Designing a nanobody against FlbD

The surface this nanobody covers on flagellar protein FlbD, from Candidatus Desantisbacteria, joins the edge of a strand to the largely hydrophobic face of a neighbouring helix. All structures and binding outcomes described here come from a model, and none has been measured.

Target: MVKVTRLNNSEFYINPHQIESIQATPDTIIALINGQKYIVKETVDELLGLIIKYRRTVAPTCLPPGNDVD

Starting nanobody: QVQLQESGGGLVMTGGSLRLSCAVSGRTSSPATFAWFRQAPGKEREFVSGMSDALGDTYSADSVKDRFTISRDKTKNTVYLQMNSLKPEDTAVYYCAAIDVFYIRLPRNERRYAYWGQGTQVTVSS

Predicted starting complex, target first:
Amino acid sequence: MVKVTRLNNSEFYINPHQIESIQATPDTIIALINGQKYIVKETVDELLGLIIKYRRTVAPTCLPPGNDVD
Amino acid sequence: QVQLQESGGGLVMTGGSLRLSCAVSGRTSSPATFAWFRQAPGKEREFVSGMSDALGDTYSADSVKDRFTISRDKTKNTVYLQMNSLKPEDTAVYYCAAIDVFYIRLPRNERRYAYWGQGTQVTVSS
């Protein structure tokens, strides 16, 4: 799960696996596979960074239990 | 606007290799999603391979999986398609396509892509 911030400063979680696309016009818009769209305060670069970090946490570099996960 | 120009096509023997190049140019363009499509004579244009530049994700059609690899050189602003173990059925005009949207799930439908090159012919002979 990735935490994002609405324009009114409320926060919510998005499942990165459900994201179809991200664009800025000029606000950042997250489009989900189901057609839902969210406007968020994070920039496209910030969102891509959060998604990359998420993927590294659950990707092939996962460590055994008892170690910190990257 | 983004402009795409393919090169590197030609005649190659079965089992051979070719690398296609797609030069990306434009005023302020920063396409985020790239793909290669191909069209054989008498067939519909089909997805070959695509990538999300920012995430490094790539996806290739099953028919070319493990033989074709898409990549990008940001310093040359060029997208490549490395084609190995070529077969006669790979004979087609190959098109480079792009769009400004960062797709996490790479679109395979050609209608999703906004910018297209002119195509380069690849012919694989026996």

Numbering runs sequentially along each chain, with no antibody scheme applied. At the outset, the binder's CDR3 forms backbone hydrogen bonds with target E20 and I22 on the strand, while CDR2 meets target L48, I52 and R55 on the helix. Each step makes swaps in the binder and compares the result with the baseline, the best design so far.

Step 1. What do Y103F and R112K do together in CDR3? Prediction: the variant scores about level with the baseline, which stays. F103 lies against target E20 and S21 just as tyrosine does, so the hydroxyl appears dispensable. K112 only grazes target E20, giving up arginine's salt bridge at no evident net cost.

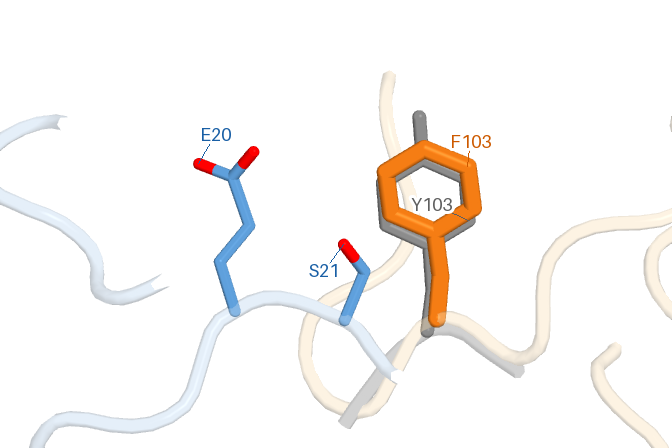
Y103F beside target E20 and S21, with the old side chain gray, the new one orange and target residues blue. Dashes in these pictures mark polar contacts in a single prediction; a bond that most other predictions lack is treated as absent in the text.

Step 2. How about P31A in CDR1, with F102L and L106I in CDR3? Prediction: this is a better predicted binder and becomes the baseline. A31 reaches target V44, which proline does not, and binder S30 gains a hydrogen bond to target D45. L102 keeps its backbone bond to target I22 and its packing on L48, but no longer packs on I22 or V44. Position 106 stays unengaged. Binder A54 loosens from target L48, and binder I104 and R105 each give up a contact with target E20. A closer CDR1 may outweigh these losses, though no swap is isolated.

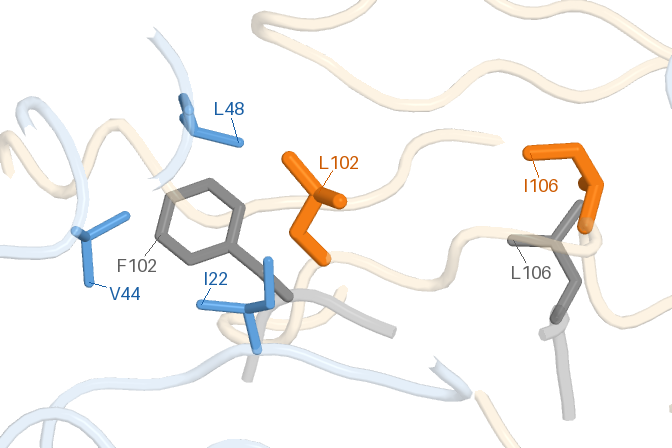
F102L and L106I with target I22, V44 and L48.

Step 3. What happens with R111S in CDR3? Prediction: the effect is roughly neutral, and the baseline stands. Serine cannot replace arginine's salt bridge to target D70. That residue ends the chain, where a mobile, water-exposed ion pair may be worth little.

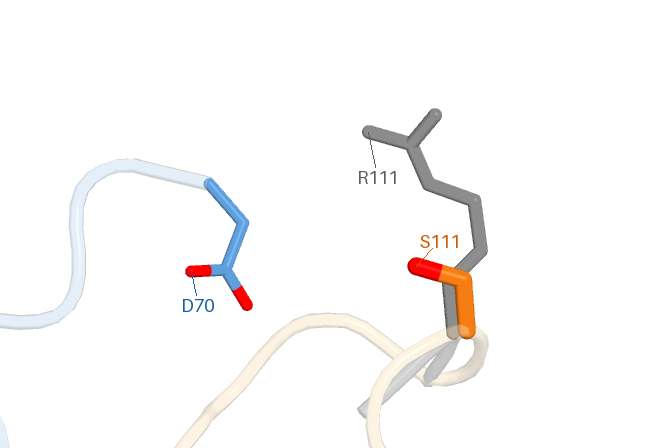
R111S near target D70.

Step 4. How does CDR3 respond to D100V and R108A? Prediction: the pair is expected to hurt greatly, and the model finds no reliable bound arrangement. In the baseline, D100 brushes target Q23 and R108 rests on target D68. Both swaps remove a charge, possibly disturbing the loop, but such modest contacts do not explain the collapse.

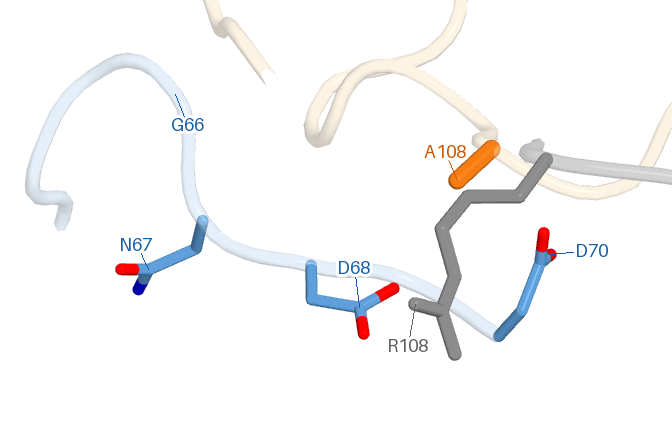
R108A with target G66, N67, D68 and D70.

Step 5. And V101L with R111K? Prediction: the variant scores far below the baseline, with no trustworthy placement. V101 ordinarily packs on target Q23, and R111 pairs with target D70. Since position 111 tolerates serine, suspicion falls on leucine, whose longer side chain may fit poorly beside the strand, though it is not tested alone.

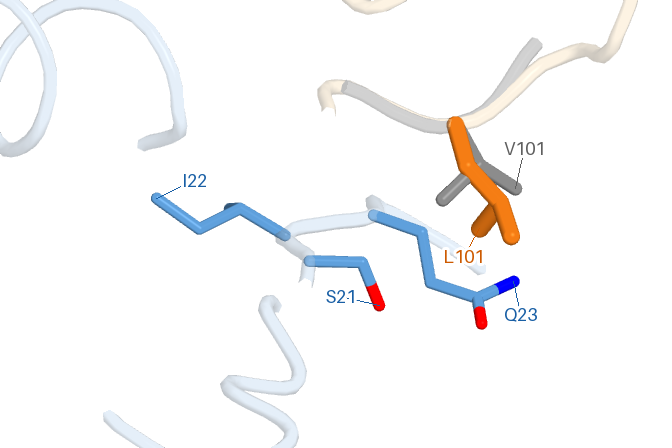
V101L beside target S21, I22 and Q23.

Step 6. What follows from L102K, R105F and R111K? Prediction: the effect is strongly negative, and the complex becomes uncertain. Lysine brings a charge where L102 meets hydrophobic target L48, a plausible penalty. But the swaps also replace R105, which skims target I33, G66, N67 and V69, and R111, the partner of target D70, so the cause is unresolved.

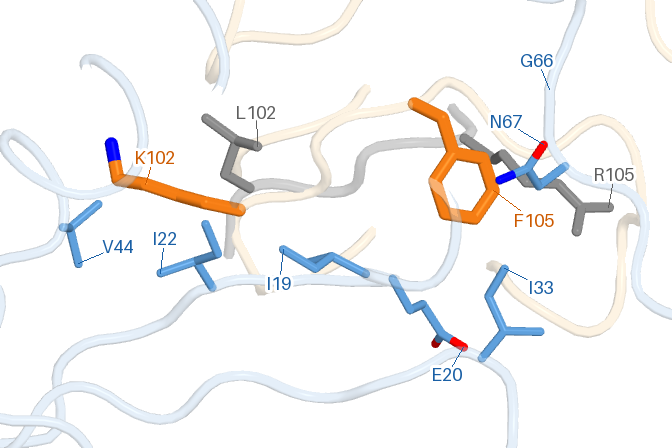
R105F and L102K amid target I19, E20, I22, I33 and V44.

Step 7. What about L102P with N109K? Prediction: this is a much poorer predicted binder, lacking a dependable docking position. Proline has no backbone NH and restricts the chain, which could break the pairing of position 102 with target I22. Lysine also replaces N109, which hydrogen-bonds to target D68 and touches D70. Either could matter.

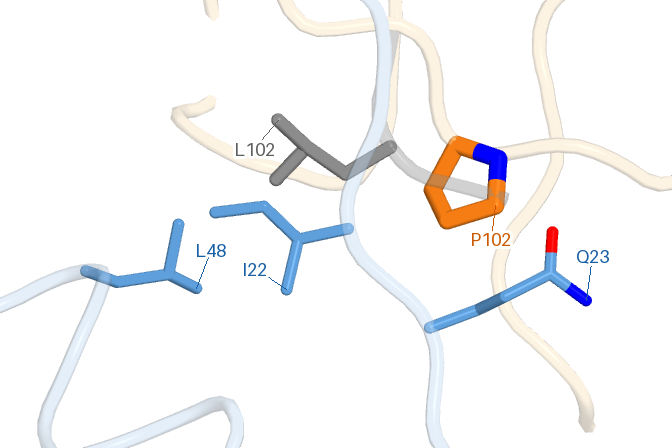
L102P near target I22, Q23 and L48.

Step 8. Where do V101L, I104N and R108N lead? Prediction: far below the baseline, with no convincing complex. The original residues pack on target Q23, I19 and D68 respectively, and I104 also pairs with the backbone of target E20. V101L recurs from step 5, so this result says little about either asparagine.

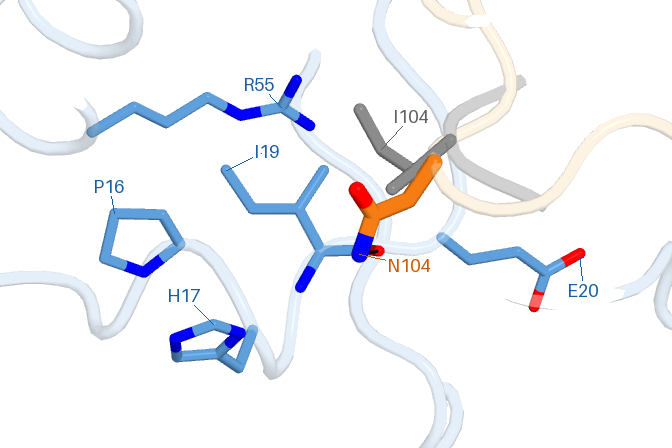
I104N with target P16, H17, I19, E20 and R55.

Step 9. What comes of A31G in CDR1 and L55Y in CDR2? Prediction: the pair is expected to hurt, and the baseline is kept. Glycine gives up alanine's contact with target V44. Whereas L55 sits on target L48 and I52, tyrosine leaves L48 and spreads over I51, I52, R55 and L63. Binder I104 regains packing on target E20, but the added contacts evidently do not compensate.

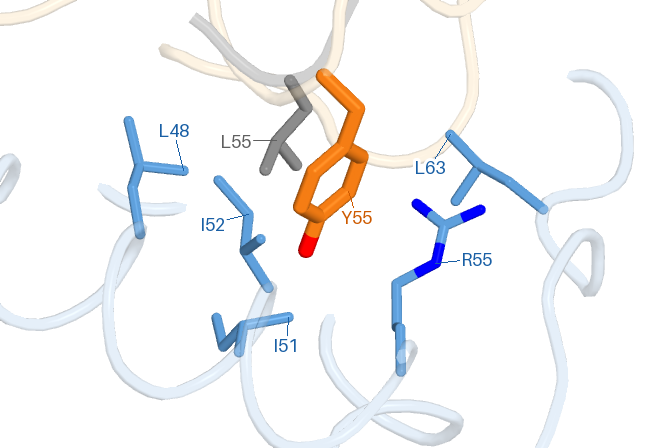
L55Y against target L48, I51, I52, R55 and L63.

Step 10. And L55F alone? Prediction: this also scores below the baseline. Phenylalanine retains target L48 and I52 and adds I51 and R55, while binder I104 again packs on target E20. The contacts show no obvious fault, but both aromatic variants suggest that a flat ring suits this helix less well than leucine.

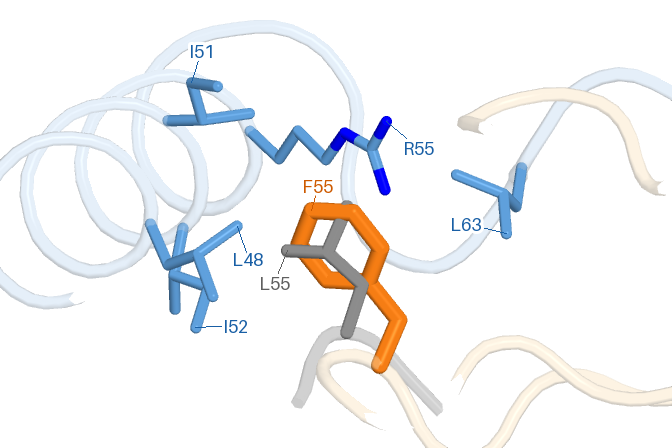
L55F against target L48, I51, I52, R55 and L63.

Step 11. What does I104T do in CDR3? Prediction: the effect is strongly positive, making this the new baseline. Threonine preserves isoleucine's packing on target I19 and its backbone bond to E20, and its hydroxyl adds hydrogen bonding to the backbone of both. Binder L55 also picks up target I51. The likely advantage is a compact, branched side chain that satisfies polar groups along the strand edge.

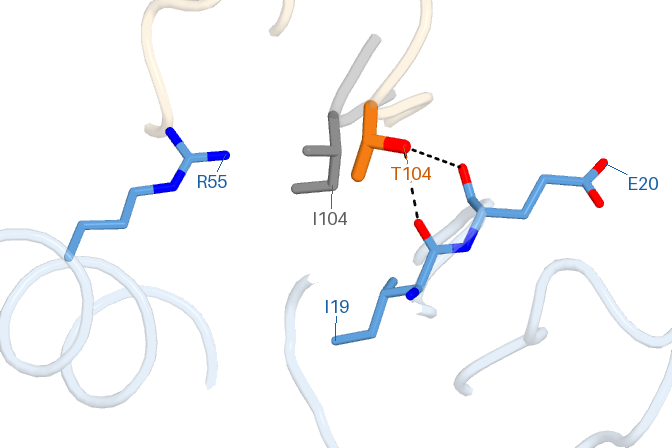
I104T beside target I19, E20 and R55.

Step 12. How do S29F in CDR1 and T104L fare? Prediction: they are expected to hurt badly. F29 loses serine's faint touch on target A24. L104 packs on target I19 and I22 and keeps the backbone pairing, but has no hydroxyl to offer. Binder Y103 and N109 gain contacts with target E20 and D68 respectively, while binder S30 lets go of target D45 and binder L55 of target I51.

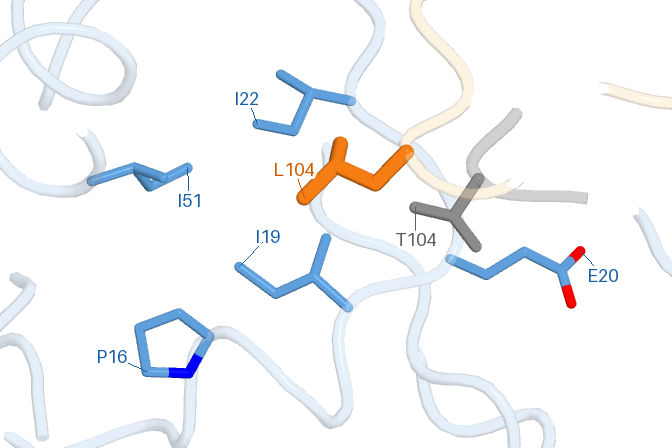
T104L among target P16, I19, E20, I22 and I51.

Step 13. What if T104L comes by itself? Prediction: it still scores far below the baseline. Packing on target I19 and the backbone bond to E20 survive, and binder Y103 gains target E20. The side-chain hydrogen bonding disappears, however, as does binder L55's contact with target I51. This supports the inference that threonine's hydroxyl matters.

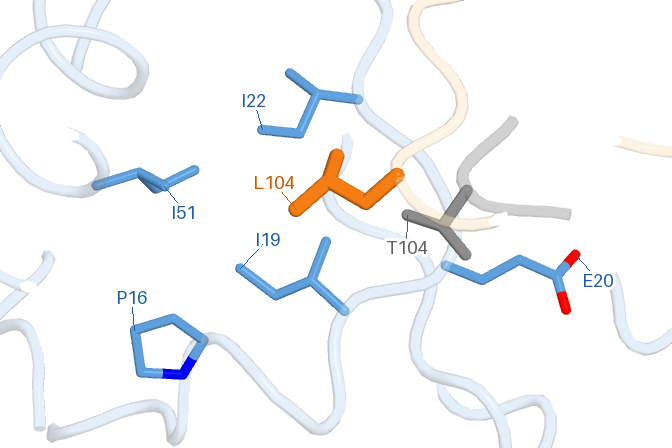
T104L on its own, with target P16, I19, E20, I22 and I51.

Step 14. What about D57E in CDR2, together with Y103F and R105K? Prediction: the result is a much poorer predicted binder. E57 keeps the salt bridge to target R55, F103 still meets target S21, and position 105 has no lasting partner before or after. Binder L55, though, loses target I51 and R55. The longer glutamate might displace CDR2, but the contacts hardly account for so large a drop.

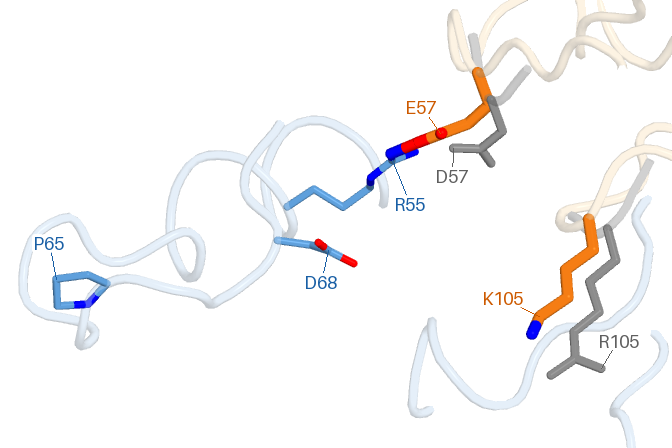
R105K and D57E with target R55, P65 and D68.

Step 15. What happens when S29I, A54I and P107Y alter all three CDRs? Prediction: the effect is negative, and the baseline holds. The binder shifts. Where A54 grazes target L48 and I52, I54 packs on target I19 and I22 and bonds through backbone to R55. Y107 leans more firmly on target D70, and I29 leaves target A24. Binder K74 gains a salt bridge to target D45, and binder D53 and L102 gain packing. Yet binder A31 loses target V44, and binder L55 loses target L48 and I51, perhaps the costlier side of the exchange.

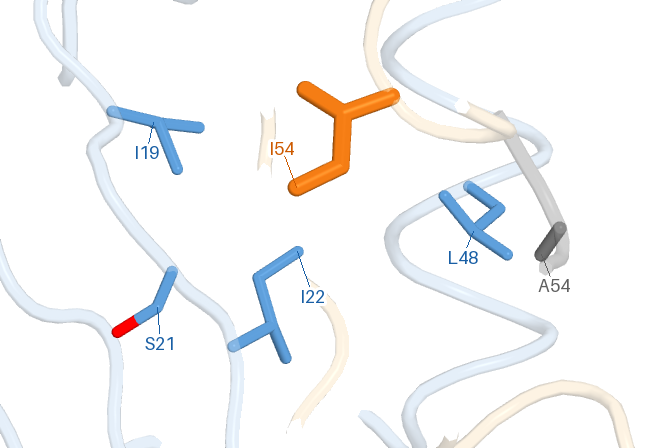
A54I with target I19, S21, I22 and L48, the old binder overlaid on the new pose.

Step 16. What does S52N do in CDR2? Prediction: it makes little difference and is not retained. Neither serine nor asparagine holds on to the target, and binder R108's new packing on target D68 brings no clear benefit.

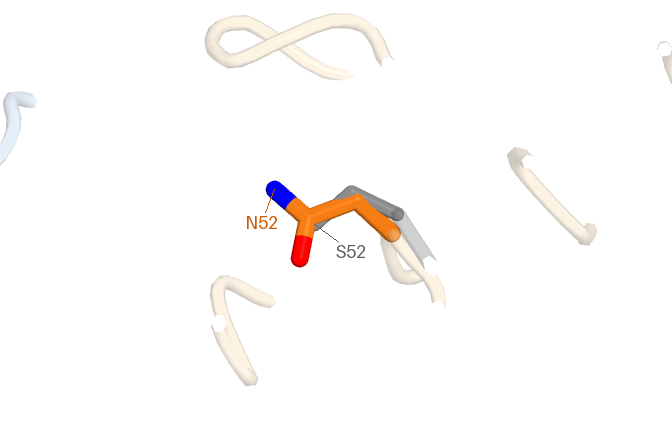
S52N, with no target residue near enough to draw.

Step 17. And S52N combined with A54G? Prediction: the pair is expected to help and becomes the baseline. N52 remains unengaged, and G54, like alanine, just brushes target L48 and I52. Step 16 points to glycine as the useful swap, at least alongside N52. The contacts offer no explanation, though added backbone freedom might ease the CDR2 turn.

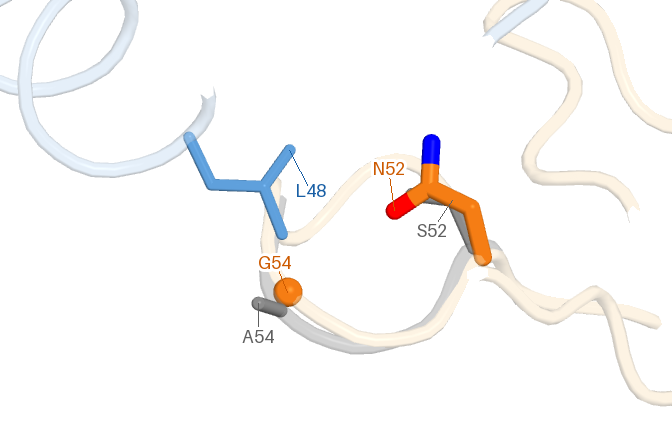
A54G and S52N near target L48.

Step 18. What is the effect of L102E with R105W? Prediction: the variant scores far below the baseline, and no credible complex emerges. Glutamate puts a charge where leucine packs on target L48, and bulky tryptophan replaces an arginine now resting on target D68. As in step 6, a charge at position 102 seems unwelcome, but position 105 changes both times.

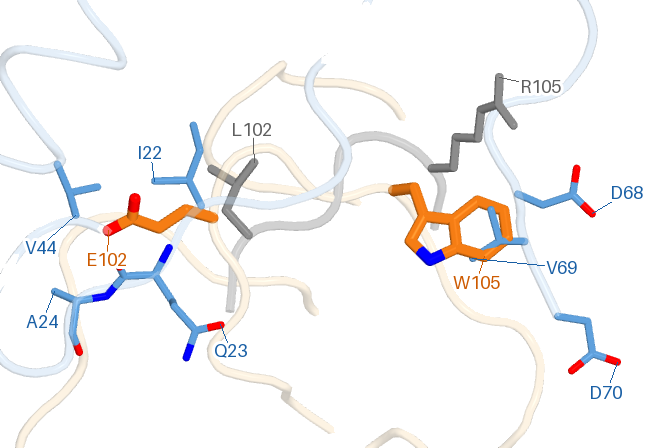
R105W and L102E overlaid on the earlier pose, with target I22, Q23, A24, V44 and D68.

The best design overall comes from step 17 and carries P31A, S52N, A54G, F102L, I104T and L106I. It is a far better predicted binder than the start, with a confidently modelled interface.

Final nanobody: QVQLQESGGGLVMTGGSLRLSCAVSGRTSSAATFAWFRQAPGKEREFVSGMNDGLGDTYSADSVKDRFTISRDKTKNTVYLQMNSLKPEDTAVYYCAAIDVLYTRIPRNERRYAYWGQGTQVTVSS

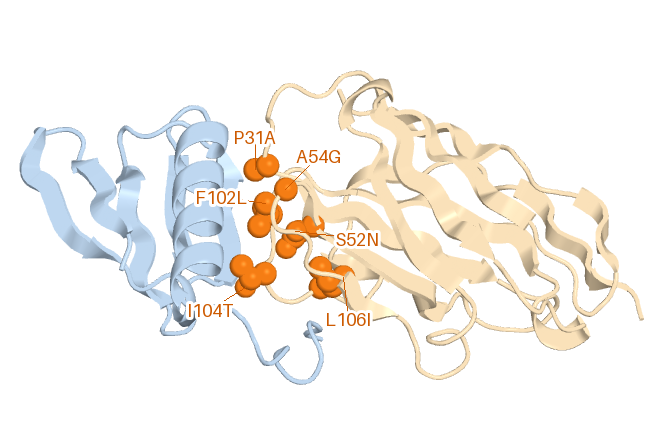
The final complex, with the target pale blue, the binder pale orange and side chains that differ from the start as orange spheres.

What, then, does this target want? Along its strand, the predictions favor backbone pairing from binder positions 102 and 104 to target I22 and E20. The clearest preference is threonine at 104, which packs on target I19 while hydrogen-bonding to the backbone. Binder V101 and an aromatic residue at 103 cover target Q23 and S21.

On the helix, the predictions favor aliphatic packing with polar contacts at either end: binder L55 and L102 on target L48, binder A31 on target V44, binder S30 bonded to target D45, and binder D57 paired with target R55. Glycine suits binder position 54. Binder Y59 and R105 touch the target's acidic tail, although the salt bridge to its D70 appears expendable.

The predictions argue against leucine at binder position 104 and aromatic rings at 55. Less firmly, because these swaps never come alone, they also disfavor leucine at 101 and a charge or proline at 102.